# Fitting an antibody to the helical face of ParE

How do you cover an oily patch that is ringed with charges? That is the problem posed by our target, the plasmid stabilization system protein ParE from Acidaminobacter. On this largely helical site, hydrophobic side chains sit beside acids and bases, and burying one kind risks stripping water from the other.

Here is the target: MDNTFTIEYLPLAEEDIKTIFDYIRIDDPNTAVKILDQFDKKIDLLTNFPYMGAVPRDPYIAQMKYRFLVVETFLVFYVVMEELNKVEIRRVFNSKQKYDAFL

And here is our starting antibody Fv: VH: QVQLVQSGGGVVQPRRSLRLSCAASGFTFSDSQMHWVRQAPGKGLEWVAVISKSVSIKYYADSVKGRFTVSRDNSKNTLYLQMNSLRAEDTSVYYCARDLKIEGPDGGYTMWIDTWGQGTLVTVSS VL: QPVLTQPPSASGSPGQRVTISCSGSSSNIGKQDVNWYQQLPGTAPKLLIYSNNKRASGVPDRFSGSKSGTSASLAISGLQSEDEAVYYCAAVLAKNLLMWVFGGGTKLTVL

Folding the sequences together gives this model.
Amino acid sequence: MDNTFTIEYLPLAEEDIKTIFDYIRIDDPNTAVKILDQFDKKIDLLTNFPYMGAVPRDPYIAQMKYRFLVVETFLVFYVVMEELNKVEIRRVFNSKQKYDAFL
Amino acid sequence: QVQLVQSGGGVVQPRRSLRLSCAASGFTFSDSQMHWVRQAPGKGLEWVAVISKSVSIKYYADSVKGRFTVSRDNSKNTLYLQMNSLRAEDTSVYYCARDLKIEGPDGGYTMWIDTWGQGTLVTVSS
Amino acid sequence: QPVLTQPPSASGSPGQRVTISCSGSSSNIGKQDVNWYQQLPGTAPKLLIYSNNKRASGVPDRFSGSKSGTSASLAISGLQSEDEAVYYCAAVLAKNLLMWVFGGGTKLTVL
């Protein structure tokens, strides 16, 4: 039995992460690179543990099968497409953002 | 042993497209930041593009922005460069390259390109 | 905009010592390590020196590197005919630690 899932990023998720990286590196390029490594490391865990992320408390967002990982102050929203053995990274927001309008 | 084996070059007319491939072996490809570097005939090395590890942060040289797209398929250990709207000045040998980075004592990073592919010639000619 | 500057050529006789310079700015060499690559005719570049002064695996100890401020130097002692190549310095841009800049290359001729 192969439990391995492939990870795919939506273009918007890639743009979200790039925006975060570009914002942080203005003052601290080393921390920006470190944050990228933390995103990579935590998201890579989803290849074997696709359901490890929390389910959002908002019932509407939860019905859309979103889960999220926490990386520092950021939330990585993803969905599991089990029939495809795929995890799709949808968006990345700061935890203080009002993100429900953008999901 | 670490290897990068390239394919996909050739002769094309201006405004056409090509896709270059770079097959990796001997290391964990998904943990590596990857680059494209080109060299026009008789000229020096010009950095073209970078793609970060699994998080696909991408940067491009100004000369190729909007025309070239770097991508990777970690399940196939393969790096790609999609080159659209090709121009005569894009004629070069294209190298793929892996960089390595190590975090130092002060939290800064030391980085270097440790491995190069063999190069793939792209000629854009009427 | 930041450009690493190298002399376009250098020469020496067998057994001599040759130094190749590389000049940058605070946006690259001033804050980041310098690497050196050797490109033999008709081949891909190969890593020679990394982290300013560390030799890559298999590189003879007659190759050495140094860095001071925004400048770097590659020295080759005991020059041999097989050292005839183009040598490039390189550094990553401090602003993102992802984008590389290269020097223009120095063609070394062994007389």

Every structure is modelled, and every verdict on binding is a prediction drawn from those models, not a measurement. Antibody residues carry HC or LC for heavy or light chain, and residues without a prefix belong to ParE. Numbering runs sequentially along each chain. Each round mutates the best design so far, which we call the baseline.

## The heavy-chain loops and the helical face

Round 1 is HC V55Y + HC Y109N. The valine, in CDR-H2, nestles among Y9, I17, L36, F39 and D40, with a backbone hydrogen bond to D40. The tyrosine, in CDR-H3, lies against N30 and V33, with a backbone hydrogen bond to N30. The pair is predicted to be very unfavorable for binding. No reliable complex emerges. Perhaps tyrosine is too large for the valine's niche, though either mutation could be responsible.

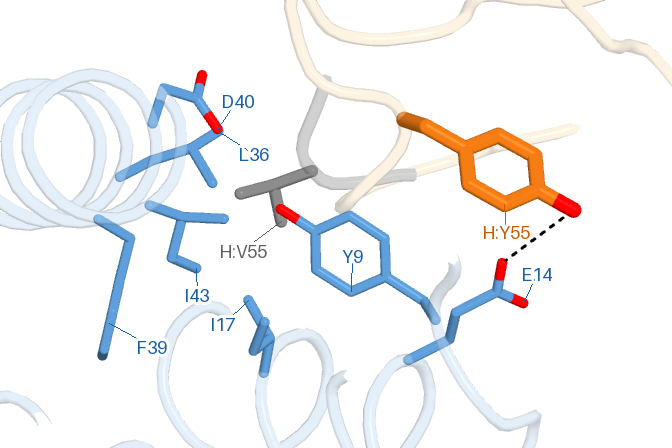
HC V55Y near Y9, I17, L36 and F39, with the old side chain in gray, the new one in orange and target residues in blue. These views use one predicted model apiece and draw its polar contacts as dashes; a bond that most other predictions lack is treated as absent in the text.

Round 2 brings HC K53R + HC G107Y. The lysine, in CDR-H2, forms a salt bridge with D37 and leans on D40, while the glycine, in CDR-H3, only grazes N30. When binding is computed, the pair hurts it. The arginine stays against D40 but pairs with D44, the tyrosine merely brushes N30 and K34, and HC S54 gains a hydrogen bond to D40. Giving up D37 for D44 may be a poor trade.

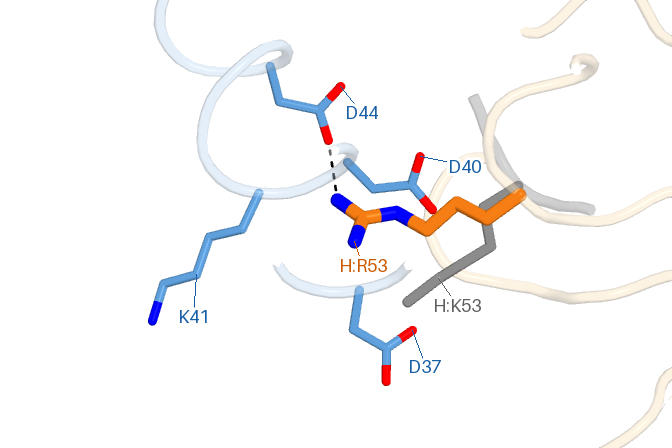
HC K53R beside D37, D40 and D44.

Round 3 stays within CDR-H2: HC S54N + HC I57V + HC Y59H. The serine skims Y9 and D40, and the isoleucine rests on I17, K18 and L36. The tyrosine covers K18 and F21 and hydrogen-bonds to D22. Against the baseline, this set likely loses heavily on binding. The model cannot place it with confidence, but smaller side chains at HC 57 and HC 59 would plausibly cover less hydrophobic surface.

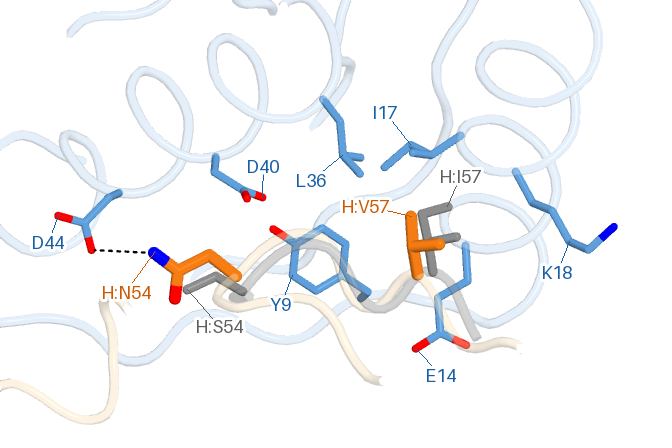
HC I57V and HC S54N, with Y9, I17, K18, L36 and D40.

## Around F21 and the neighboring charges

In round 4 we have HC K101D + LC L98E. The lysine, in CDR-H3, touches V33 and pairs with D37, and the leucine, in CDR-L3, sits against F21. Relative to the baseline, the predicted interaction is much weaker. There is no trustworthy pose, but we can suspect both acids: one would face D37, and the other an aromatic ring with no charge to offer.

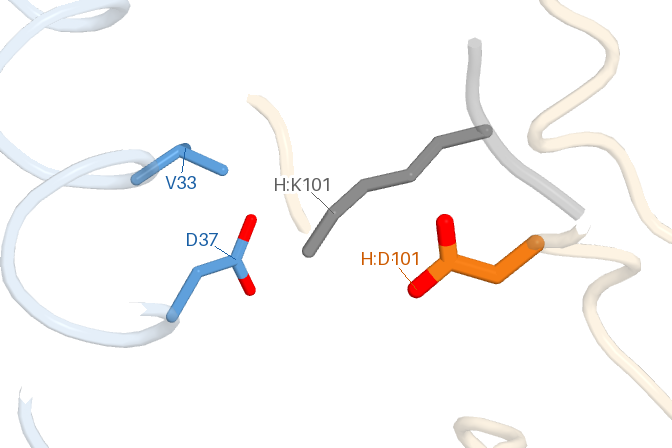
HC K101D near V33 and D37, with the variant laid onto the baseline's pose.

Round 5 combines HC S56D + HC G107L + LC N96D. The serine and glycine make glancing contact with E14 and N30 respectively, while the asparagine lies against F21 and R25. There is reason to expect much weaker binding. The complex is left unresolved, so repulsion between HC D56 and E14 is only one possible cause.

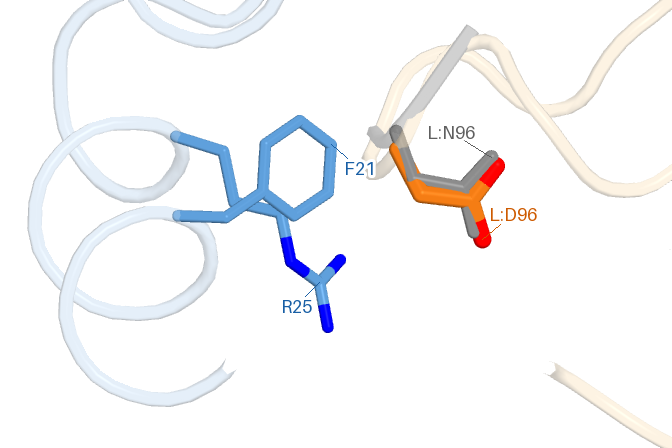
LC N96D beside F21 and R25.

Round 6 is HC S54W + HC Y59R, replacing the serine near Y9 and D40 and the tyrosine that engages K18, F21 and D22. The prediction is strongly unfavorable for binding, with no dependable pose. Arginine could in principle pair with D22, but it may be a poor substitute for a ring against F21. The tryptophan's bulk is another suspect.

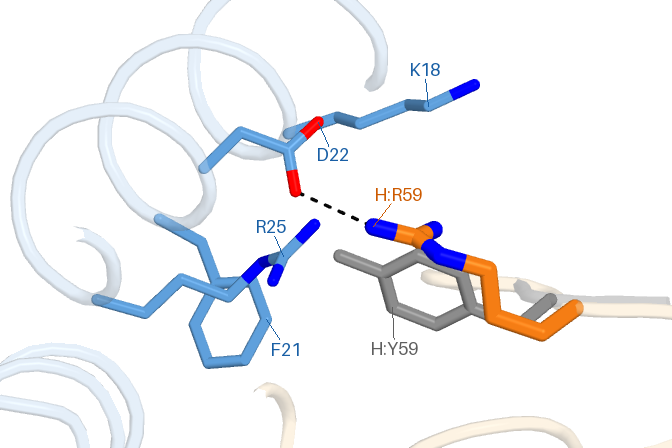
HC Y59R among K18, F21, D22 and R25.

## CDR-H3 along N30 to K34

Round 7 tries HC V55M + HC E103P + HC Y109L. The valine occupies the niche by Y9 and I17, the glutamate forms a salt bridge with K34, and the tyrosine covers N30 and V33. Evaluated in the model, the trio hurts binding badly. No convincing arrangement appears. Proline cannot keep that salt bridge and may bend the loop, while methionine may crowd the niche.

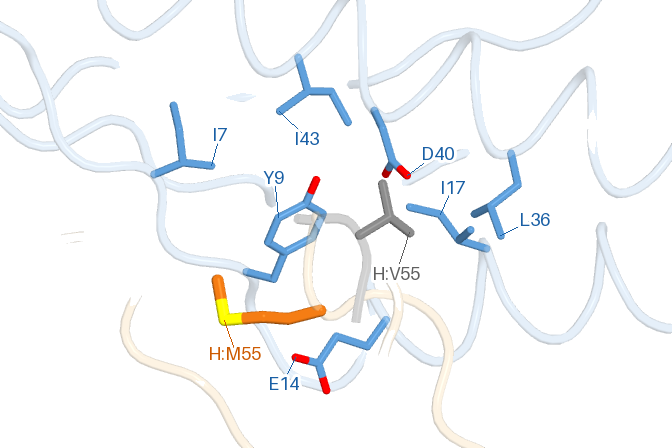
HC V55M with Y9, I17, L36 and D40.

Round 8 changes two tyrosines, HC Y59S + HC Y109F. The first contacts K18, F21 and D22, and the second N30 and V33. Against the baseline, the pair likely loses by a wide margin, and its geometry is uncertain. Serine discards a whole ring where phenylalanine drops only a hydroxyl, so I suspect HC 59, though the round cannot separate them.

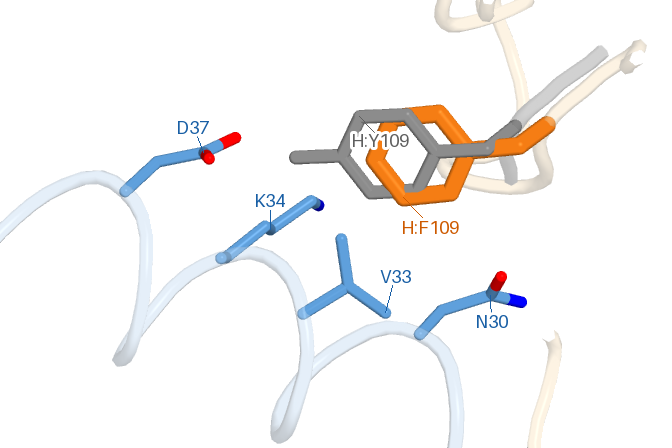
HC Y109F alongside N30, V33, K34 and D37.

Round 9 is HC G108R, at a glycine that only brushes N30. Relative to the baseline, it makes the modelled interaction stronger, and we carry it forward. The arginine also just brushes N30, so its own contacts do not explain the gain. Replacing a flexible glycine may steady the loop. In this new baseline, neighboring HC Y109 also reaches K34 and hydrogen-bonds to D37.

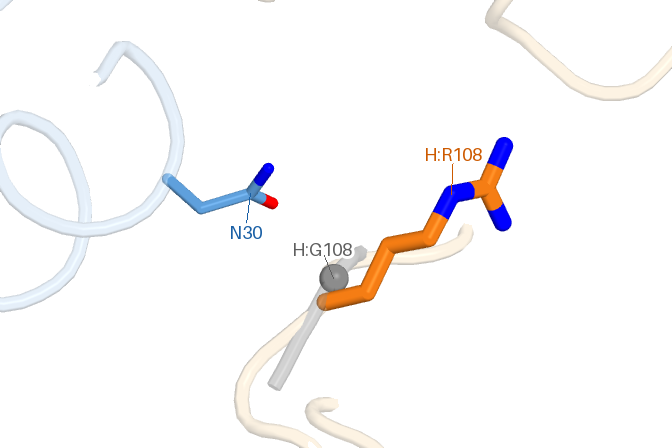
HC G108R next to N30.

## CDR-H2 over I17 and L36

Round 10 brings HC S56E + HC I57W + HC Y109Q. The serine skims E14, the isoleucine rests on I17, K18 and L36, and the tyrosine spans N30, V33, K34 and D37. We have reason to expect far weaker binding. Lacking a credible pose, we can only infer trouble from an acid near E14, an oversized tryptophan or the missing tyrosine contacts.

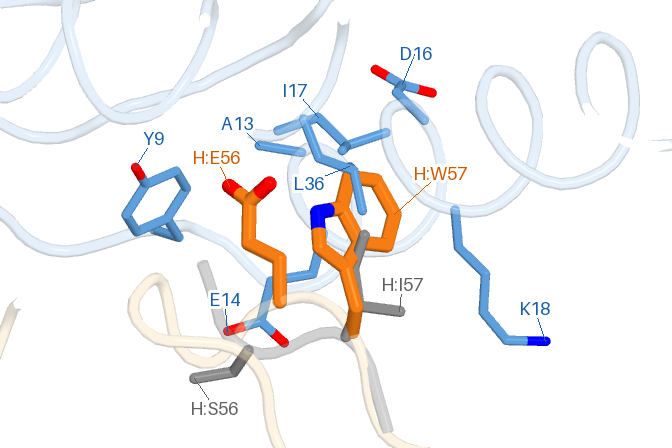
HC I57W and HC S56E near E14, I17, K18 and L36, with the variant laid onto the baseline's pose.

Round 11 is HC I57E + LC A94Y. It replaces the same isoleucine over I17, K18 and L36, along with a CDR-L3 alanine that grazes P29. The pair is computed to be highly unfavorable for binding, and no clear docking emerges. Burying a carboxylate against I17 and L36 would probably be costly, although the added tyrosine may contribute.

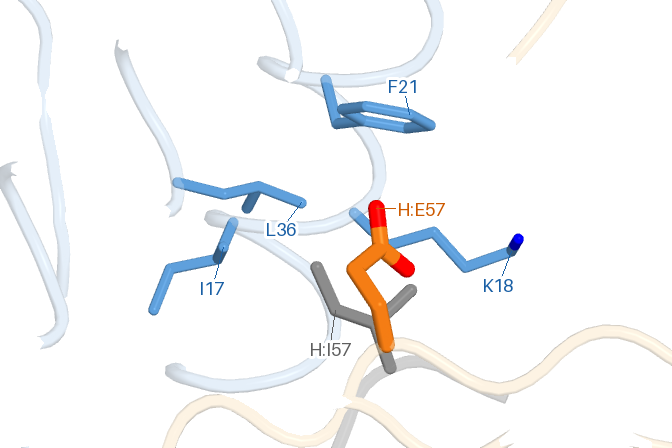
HC I57E facing I17, K18, F21 and L36.

## The acidic ridge of D37, D40 and D44

Round 12 combines HC S54H + LC K95V + LC L97A. The serine lightly touches Y9 and D40, the lysine makes a backbone hydrogen bond to R25, and the leucine covers P29, N30 and V33. In the calculation, the set hurts binding.

The histidine does well locally, meeting Y9 and I17 and hydrogen-bonding to E14 and D40. But the bond to R25 goes, and the alanine reaches only P29. The salt bridges from HC K101 to D37 and HC E103 to K34 also break, leaving that glutamate near the like-charged D37. These scattered losses seem to outweigh the local gain.

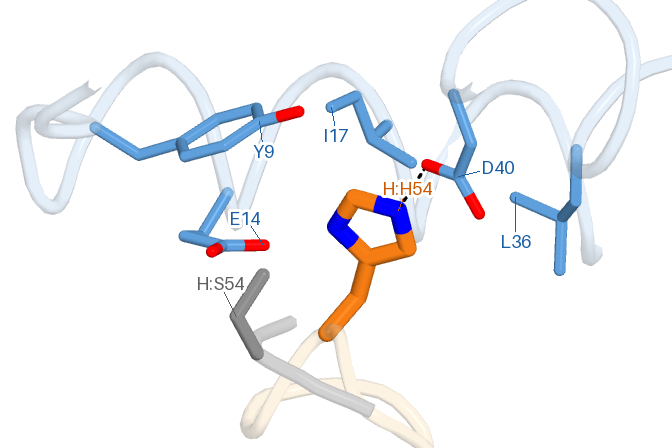
HC S54H with Y9, E14, I17 and D40, with the old binder laid onto the new pose.

Round 13 is HC Q33Y + HC S54I. The glutamine, in CDR-H1, has no lasting contact with ParE, and the serine hardly reaches Y9 and D40. Against the baseline, the pair likely wins on binding by a wide margin, and both mutations stay.

The isoleucine lies against D40 and D44, while the tyrosine just reaches V33, L36 and D37. Elsewhere, HC E103 settles against K34 and LC K95 against I26, though HC K101 lets go of V33 and D37. Its salt bridge thus looks dispensable here. Better filling of the interface edge may explain the gain, but neither mutation can claim it alone.

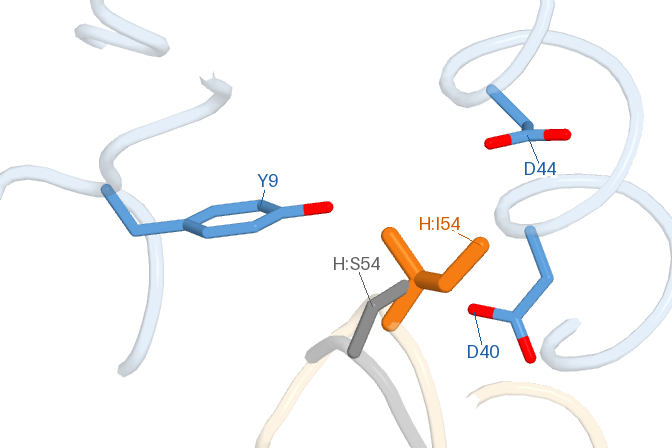
HC S54I beside Y9, D40 and D44.

Round 14 tries HC I54F + HC V55A. The isoleucine contacts D40 and D44, and the valine meets Y9, I17 and F39 while its backbone bonds to D40. The predicted interaction is neither stronger nor weaker, so the baseline stands. Phenylalanine keeps the isoleucine's contacts and adds backbone hydrogen bonds to Y9 and D40, and HC Y33 bonds to D37. Alanine largely withdraws, HC S56 moves onto Y9 and I17, and HC I57 leaves I17. Gains and losses appear to cancel.

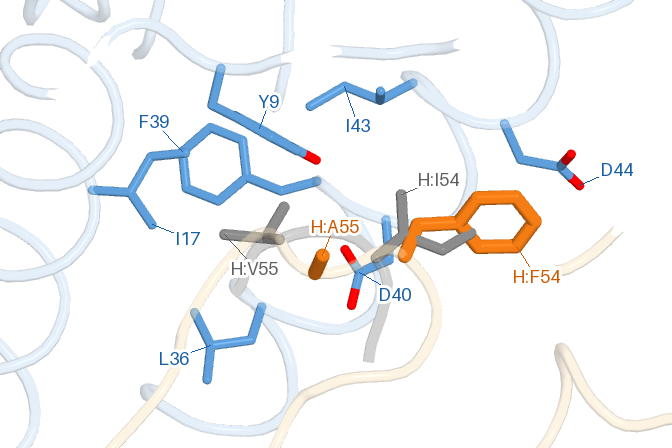
HC I54F and HC V55A among Y9, I17, F39, D40 and D44.

Round 15 brings HC I54N + HC Y109G + LC N96Y. The isoleucine sits on D40 and D44, the tyrosine runs along N30, V33 and K34 to bond with D37, and the asparagine touches R25. There is reason to expect much weaker binding.

HC N54 trades packing for a hydrogen bond to D40, LC Y96 still touches R25, and the glycine keeps only a trace of contact with N30. HC E103 also loses K34, and HC V55 its backbone bond to D40. Removing the ring with nothing in its place plausibly loosens CDR-H3, though CDR-H2 suffers too.

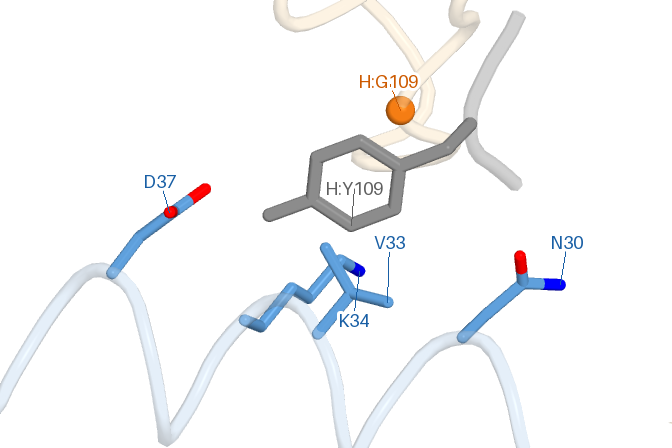
HC Y109G opposite N30, V33, K34 and D37.

Round 16 is HC I54T + HC V55A + LC A94S. Again we replace the isoleucine on D40 and D44 and the valine by Y9, I17 and F39, now with the alanine that skims P29. The set is predicted to be favorable for binding, and it becomes the baseline.

Threonine stays against D40 and D44 and hydrogen-bonds to Y9 and D40 through both backbone and side chain. HC A55 and LC S94 make little contact. HC S56 gains Y9 and HC Y33 engages L36 and D37, while some packing on I17, R25 and I26 is lost. Compare round 14, which has the same HC V55A: threonine's hydroxyl may make the difference, although the light-chain mutation cannot be excluded.

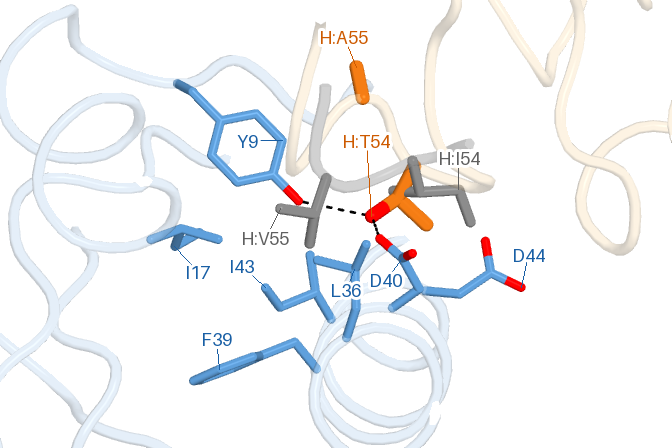
HC I54T and HC V55A among Y9, I17, F39, D40 and D44.

Round 17 combines HC S30R + HC Y33Q + HC Y109D. The serine, in CDR-H1, grazes D44. Both tyrosines hydrogen-bond to D37, the first resting on L36 and the second on N30, V33 and K34. When binding is computed, the set neither helps nor hurts, and we keep the baseline.

The glutamine makes no stable contact, and the aspartate sits uncomfortably near D37. However, salt bridges form from HC R30 to D44, HC D109 to K34 and HC K101 to D37. Charge pairing apparently makes up for the lost rings.

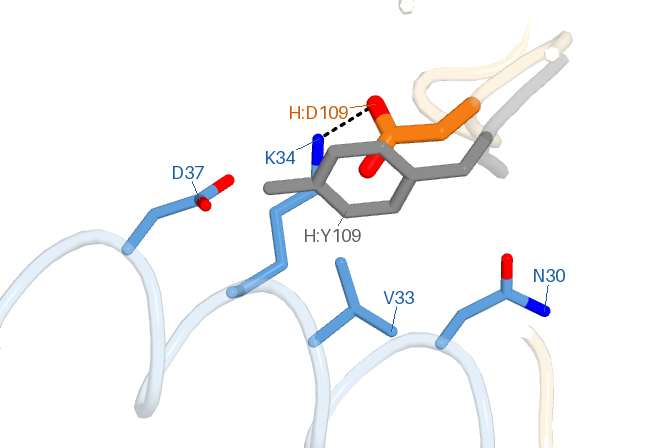
HC Y109D alongside N30, V33, K34 and D37.

## The whole interface

The best design comes from round 16 and is predicted to bind far better than the start. It carries HC Q33Y + HC S54T + HC V55A + HC G108R + LC A94S.

Here is its sequence: VH: QVQLVQSGGGVVQPRRSLRLSCAASGFTFSDSYMHWVRQAPGKGLEWVAVISKTASIKYYADSVKGRFTVSRDNSKNTLYLQMNSLRAEDTSVYYCARDLKIEGPDGRYTMWIDTWGQGTLVTVSS VL: QPVLTQPPSASGSPGQRVTISCSGSSSNIGKQDVNWYQQLPGTAPKLLIYSNNKRASGVPDRFSGSKSGTSASLAISGLQSEDEAVYYCAAVLSKNLLMWVFGGGTKLTVL

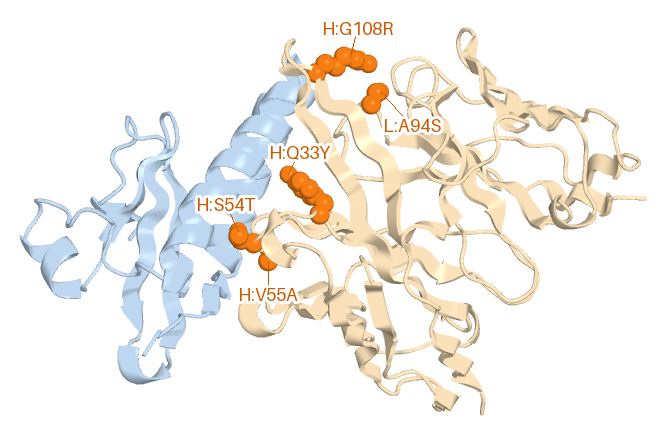
The whole final complex, with ParE in pale blue, the antibody in pale orange and side chains that differ from the start as orange spheres.

So what does ParE want? Most mutations come in groups, so these preferences are inferences. The predictions favor hydrophobic cover across the middle: isoleucine at HC 57 against K18, F21 and L36, tyrosine at HC 59 on F21 with a bond to D22, and leucines at LC 97 and LC 98 over P29, V33 and F21.

Along the charged edge, they favor side chains that both pack and hydrogen-bond: threonine at HC 54 for Y9 and D40, beside a small residue at HC 55, and tyrosines at HC 33 and HC 109 for D37. Added salt bridges can apparently stand in for those tyrosines. They also favor arginine at HC 108 and matched charges, with HC K53 facing D37, HC K58 facing E14 and HC E103 facing K34.

They argue against bulk at HC 55, acids facing the hydrophobic patch at HC 57 or LC 98, and stripping away the side chains at HC 59, HC 109 or LC 97 without replacing their contacts.